Side-chain swaps in a minibinder against a UbiC transcription regulator-associated protein

The target is the UbiC transcription regulator-associated domain-containing protein from Pseudonocardia sp. Ae717_Ps2.

Target sequence: MLLHDQWLPGEVGARIHSETGYDPADKDAHERTDLYSFMREAGYQPAQTTERVSTRMPDPDERDVMSIPPGVPVLITLRTTRDASQIELETSTFVATGDRAEQTYTVAM

Starting binder: HVPYVEIEFDPEEDDATYELRRLEALARLLDLEEEDPDYDERVKDFAARFFEPQIEHFIREYGGDDSEAALLELVEDYKAKRRR

This is the structural model for those sequences.
Amino acid sequence: MLLHDQWLPGEVGARIHSETGYDPADKDAHERTDLYSFMREAGYQPAQTTERVSTRMPDPDERDVMSIPPGVPVLITLRTTRDASQIELETSTFVATGDRAEQTYTVAM
Amino acid sequence: HVPYVEIEFDPEEDDATYELRRLEALARLLDLEEEDPDYDERVKDFAARFFEPQIEHFIREYGGDDSEAALLELVEDYKAKRRR
Repeated sequence: MLLHDQWLPGEVGARIHSETGYDPADKDAHERTDLYSFMREAGYQPAQTTERVSTRMPDPDERDVMSIPPGVPVLITLRTTRDASQIELETSTFVATGDRAEQTYTVAM
Repeated sequence: HVPYVEIEFDPEEDDATYELRRLEALARLLDLEEEDPDYDERVKDFAARFFEPQIEHFIREYGGDDSEAALLELVEDYKAKRRR
């Protein structure tokens, strides 16, 4: 729904919250290293992060949700973090326009 | 139809290394977009304009002389391709 979505499996998000007090669903900004630190405190071991980066024109839903002016392109970053067994711990989407900073938030599933 | 690049990071990498590899990936994405003559020119223009401020920011926050020269060469090479 929002283009700055971060998804963690519900079990992962619940464990992080119970061990650290950090709420992954809090949509105030989180730096990349803060999340990894919370994951480690909860007993997870992030081992690999992959980012897929593209630029394109936004679709109509993206334009409406983010209030993007007509004809303005976006840079999209999809980040996925996995442990050594390739289990996904987190997926985040970041969107940037030429006139705004990127926004990030965490959402538990 | 939409060009993309993928980057793998170690979660233990420091922020300077992360940002440099991200900038290298952006340069590769610009090359892929320029190789596709049907790709939207507005997107190509945006990508190029987004790239320059990111390089300036990186140099200001983390840069050394060698890194700056290499990144500026990539920017100038891309601008030359755009003018043909």

All structures and binding effects here are computed predictions that only experiments could confirm.

Trial 1 made the swaps F9H/D14N/Y39A/R42K in the starting binder, the first working design. F9 paired its backbone with target T49 and packed on E51, D14 grazed target R32, Y39 hydrogen-bonded to the target T55 backbone, and R42 lay against target M57. Predicted affinity was far lower, so the swaps were dropped. No reliable pose emerged, though removing two large interface rings is a plausible cause.

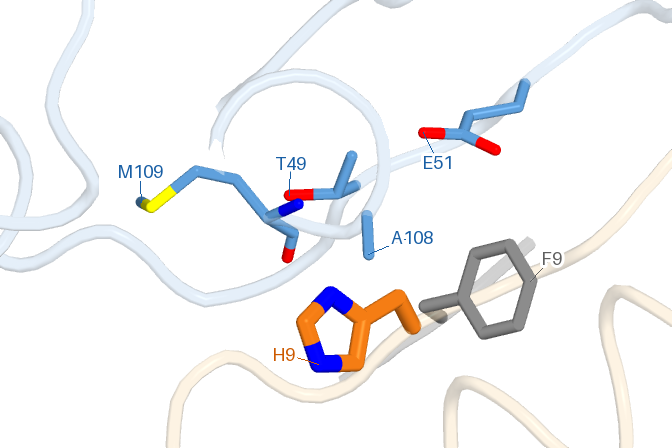
Binder F9H beside target T49 and E51, with the old side chain gray, the new one orange and target residues blue. Only one of the repeated predictions is pictured each time, with dashes for its possible hydrogen bonds; the text goes by what most predictions agree on, which may be fewer bonds.

Trial 2 tried I7T/Y18V/P53A. I7 paired its backbone with target E51, Y18 packed on target R32 and E51 and hydrogen-bonded to the latter, and P53 had no steady contact. A large predicted gain made this the working design. T7 kept the pairing, V18 packed only on R32, and A53 brushed target Y105. Binder R22 now sat near R32 and formed a salt bridge with E51. Trimming the tyrosine may have made room for it, and losing proline may have steadied the second helix, but neither effect was isolated.

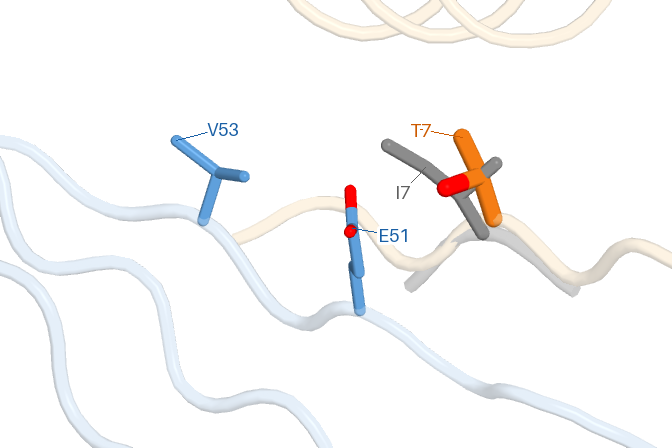
Binder I7T beside target E51 and V53.

Trial 3 was R22K/F50L/A53L/R60E. Besides its salt bridge, R22 packed on target M109 and hydrogen-bonded to its backbone. F50 covered target L75 and A96, A53 grazed target Y105, and R60 had no steady partner. The variant was expected to be a weaker binder and was set aside. L50 touched target L75 and A101, and L53 reached target E102. K22 kept only the salt bridge, perhaps because lysine cannot span several partners as arginine can.

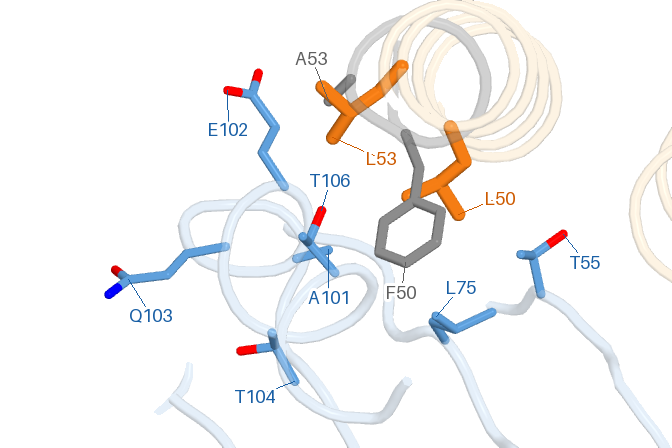
Binder F50L and A53L near target L75, A101 and E102.

Trial 4 combined V5Y/E6Q/E12W/Q54L. V5 paired its backbone with target V53, E6 and E12 formed salt bridges with target R52 and R40 respectively, and Q54 hydrogen-bonded to target T106. Predicted affinity was about level, and the working design stood. Y5 kept the pairing and Q6 packed on target T50 and R52. W12 lay across target Y36, R40 and P46, while L54 met target E102 and Y105. The added packing may have offset the lost salt bridges.

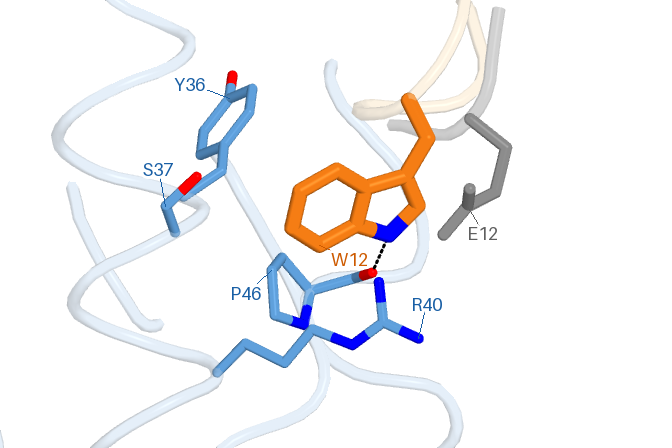
Binder E12W with target Y36, R40 and P46.

Trial 5 introduced Y4R/P11L/A47W. Y4 rested on target R52, P11 on target Y36, P46 and A47, and the binder's A47 on target T55. The set was predicted to destabilize the complex severely and was discarded. L11 and W47 both touched more of the target, but R4 put a positive charge beside R52, and binder E8 lost its hydrogen bond to target Q48. Repulsion or crowding could have outweighed the extra contact.

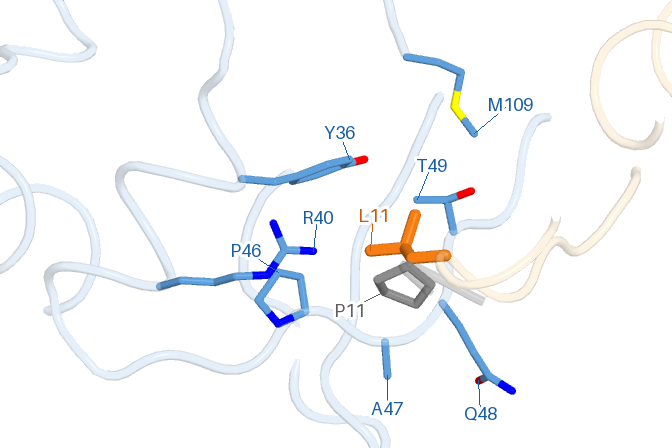
Binder P11L near target Y36, P46, A47 and T49.

In trial 6, the swaps were E12Y/E33P/R60G. E12 bridged to target R40, E33 hydrogen-bonded to target T55, and R60 made no lasting contact. The result was a predicted loss, so nothing carried forward. Y12 merely packed on R40, P33 lost its contact, and binder Y39 no longer bonded to T55. Proline and glycine both tend to weaken helices, which may have loosened this region.

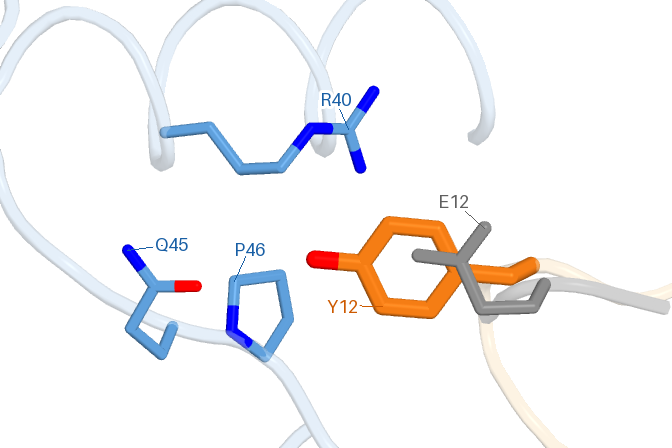
Binder E12Y near target R40 and P46.

Trial 7 applied V5S/E13L/V18A/L29Y. V5 paired with target V53, E13 skimmed target R32, V18 packed on R32, and L29 sat on target V53 and S54. This was expected to be a much weaker binder and was not kept. S5 still paired and Y29 added hydrogen bonds to target T55, but L13 and A18 had no steady contact. Lost cover on R32, or a poorer strand former at position 5, may have cost more than those bonds returned.

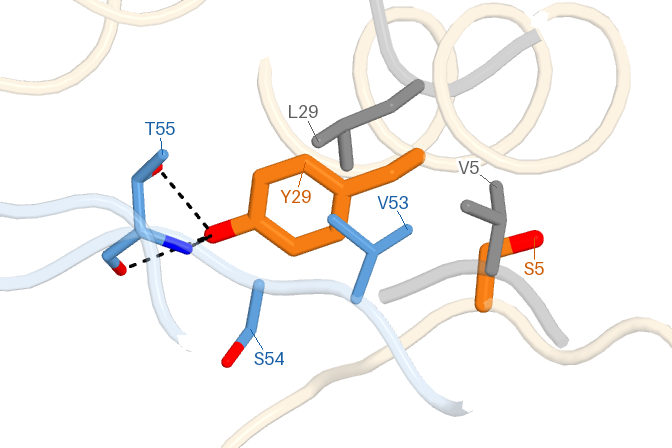
Binder L29Y and V5S along target V53, S54 and T55.

Trial 8 tested V5Y/F9I/F46Y. V5 paired with target V53, F9 packed on target R32, T49 and E51, and F46 sat among target T55, P73, V74, L75, T97 and G98. Predicted affinity fell steeply, leaving the working design in place. There was no dependable pose to inspect. Since V5Y had been tolerated in trial 4, suspicion falls on the two phenylalanine swaps.

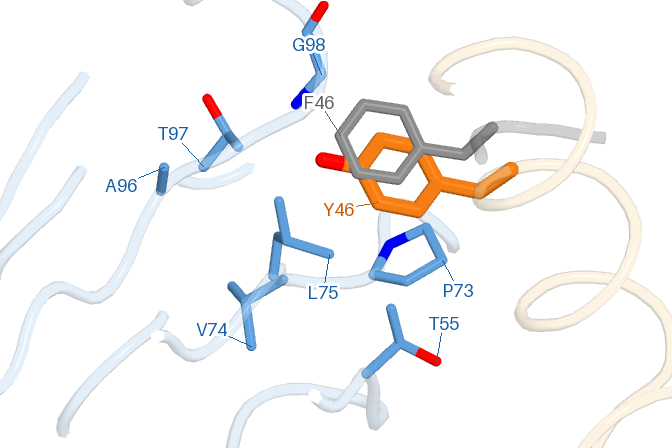
Binder F46Y among target T55, P73, L75 and G98.

Trial 9 made P11A/E33K/D40N. P11 packed on target Y36, P46 and A47, E33 bonded to target T55, and D40 just reached target M57. Binding was predicted to be essentially unchanged, and the swaps were not adopted. A11 kept the packing and added a backbone hydrogen bond to A47, something proline cannot donate. K33 and N40 had no steady contacts, suggesting that the E33 bond was dispensable or compensated.

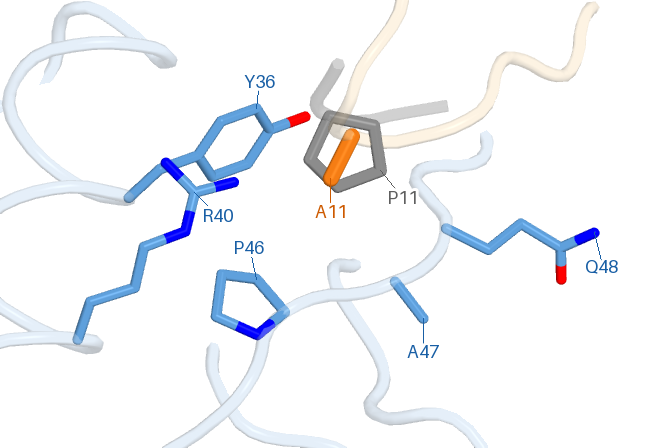
Binder P11A against target Y36, P46 and A47.

Trial 10 brought in E13A/D14S/Q54L/K79E. E13 and D14 only brushed target R32, Q54 bonded to target T106, and K79 had no steady target contact. These swaps were predicted to improve binding, and the variant became the working design. Of the new residues only L54 held a contact, packing on target Y105, while binder R22 gained packing on Y105 and a bond to its backbone. Better cover of that tyrosine is a plausible reason, though Q54L had also been part of the neutral trial 4.

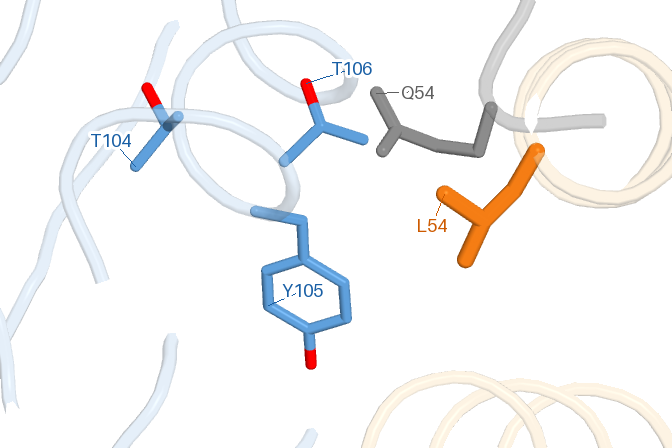
Binder Q54L beside target Y105 and T106.

Trial 11 was E8D/V18K/R22S/R42K. E8 bonded to target Q48 and packed on T50, V18 lay on target R32, R22 linked target E51, Y105 and M109, and R42 rested on target M57. A large predicted loss ruled the set out. D8 bonded to T50 instead and K42 kept its packing, but K18 only grazed target Y36 and S22 hardly reached E51. Serine is probably too short to sustain the arginine's network.

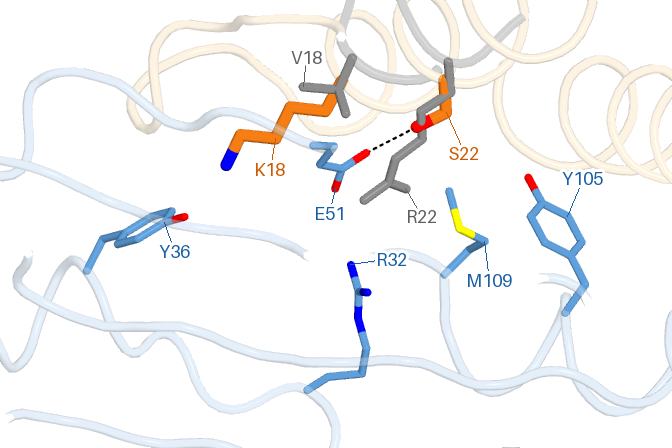
Binder R22S and V18K near target R32, Y36, E51 and Y105.

Trial 12 used P3A/E8M/R22Y/R42S. P3 lightly touched target V53 and S54, E8 bonded to target Q48, R22 held target E51, Y105 and M109, and R42 lay on target M57. The swaps were predicted to impair binding badly and were dropped. No trustworthy pose was obtained. Tyrosine cannot form the salt bridge to E51, which may have contributed.

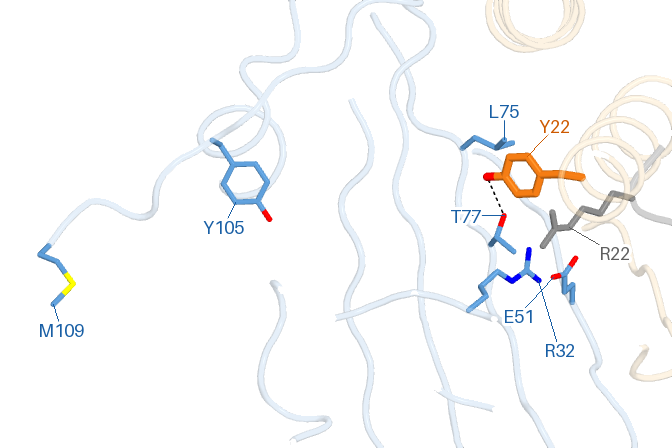
Binder R22Y near target R32, E51, Y105 and M109.

Trial 13 combined V5M/F9N/P11L/V18S. V5 paired with target V53, F9 and V18 both packed on target R32, and P11 sat against target Y36 and P46 through Q48. Predicted affinity was far lower, and the working design remained. M5 and N9 kept their backbone bonds and L11 extended to target T49, but N9 and S18 offered no packing. The salt bridges from binder E12 and D15 also vanished. Backbone pairing apparently needed nonpolar support around R32.

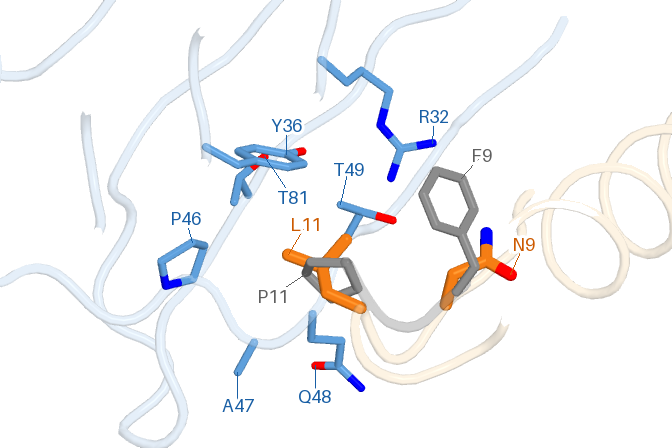
Binder P11L and F9N near target R32, Y36, P46 and T49.

Trial 14 tried V2I/E6D/E73R. V2 packed on target R56, E6 formed a salt bridge with target R52, and E73 had no steady target contact. Neither a clear gain nor a clear loss was predicted, so the working design stayed. I2 and D6 reproduced the old contacts, as conservative swaps often do, and R73 found no partner. Binder R22 let go of target Y105 at no evident cost, so that contact may be secondary.

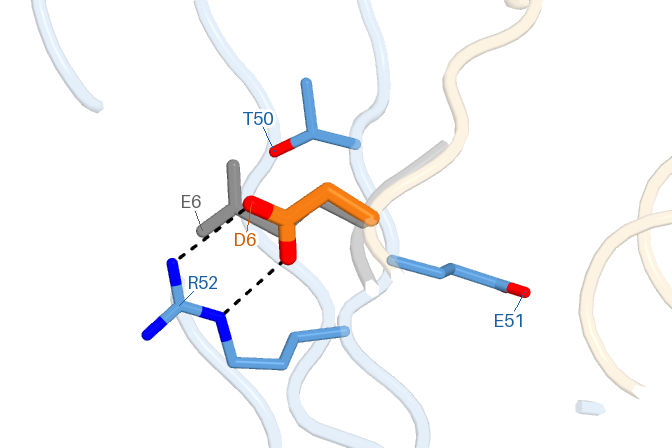
Binder E6D beside target T50 and R52.

Trial 15 introduced E8D/D10R/E19Y/F46L. E8 bonded to target Q48, D10 and E19 grazed target A47 and T106 respectively, and F46 packed on target T55, P73, L75, G98 and A101. The variant was expected to be a weaker binder and was passed over. D8 switched to target T50, R10 still only brushed A47, and Y19 bonded to the T106 backbone, while binder E12 lost its salt bridge. L46 kept most of the old neighbours but may have filled the site less well than a flat ring.

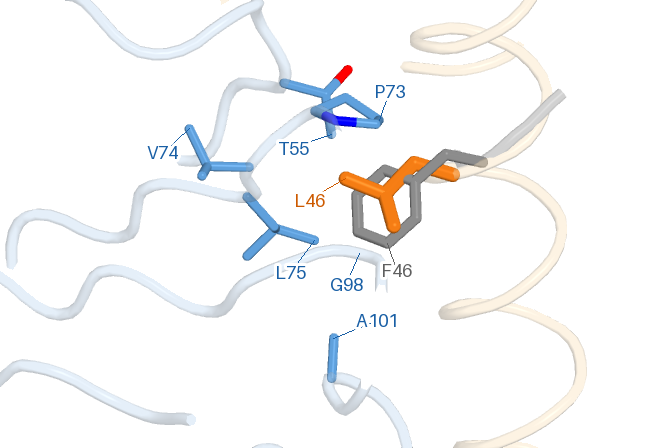
Binder F46L among target T55, P73, L75 and G98.

Trial 16 made V5E/E33R/F46Y/L54F. V5 paired with target V53, E33 bonded to target T55, F46 occupied the patch around target P73 and L75, and L54 packed on target Y105. The swaps were predicted to destabilize the complex greatly and were not kept. The pose shifted: Y46 moved toward target R56 and M57, F54 landed on L75, and R33 had no steady contact, although E5 still paired. The tyrosine hydroxyl may have suited the largely nonpolar patch poorly.

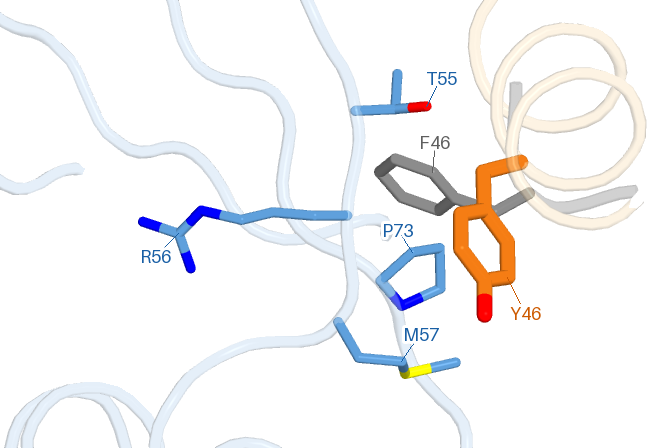
Binder F46Y with target T55, R56, M57 and P73, the old binder laid onto the new pose.

The best design overall came from trial 10 and carried I7T/E13A/D14S/Y18V/P53A/Q54L/K79E. Its modelled interface was confident, and its predicted affinity was far higher than that of the starting binder.

Final binder: HVPYVETEFDPEASDATVELRRLEALARLLDLEEEDPDYDERVKDFAARFFEALIEHFIREYGGDDSEAALLELVEDYEAKRRR

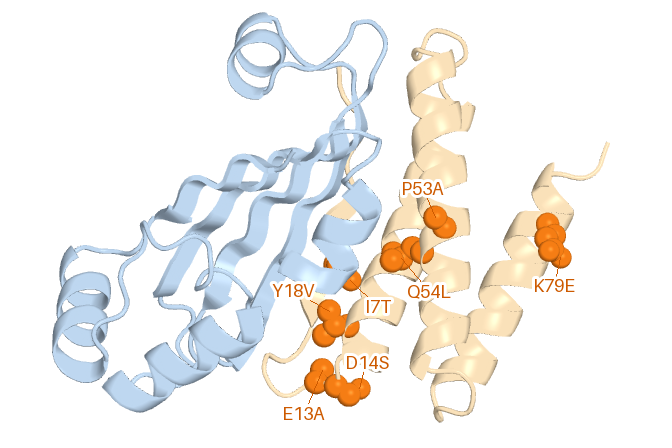
The final complex, with the target pale blue, the binder pale orange and side chains that differ from the start as orange spheres.

The predictions favor a binder strand whose positions 5, 7 and 9 pair with target V53, E51 and T49, backed by well-fitted side chains. Near target R32 they favor phenylalanine at binder position 9 and valine at 18, with arginine at 22 reaching target E51 and the M109 backbone. In the second helix they favor F46 and F50 over the patch around target L75, with L54 against target Y105. Every variant that replaced F9, V18, R22, F46 or F50 was predicted to bind more weakly, although swaps always came in groups, so individual credit is an inference.

Acidic residues at binder positions 6, 12 and 15 complement target R52, R40 and R32, though the first two could be traded for packing in one variant. Position 11 accepted proline or alanine, whereas leucine appeared only in large predicted losses. The predictions argue against tyrosine at 46, a positive charge facing target R52, proline or glycine swapped into the helices, and adding bulk merely to touch more of the target.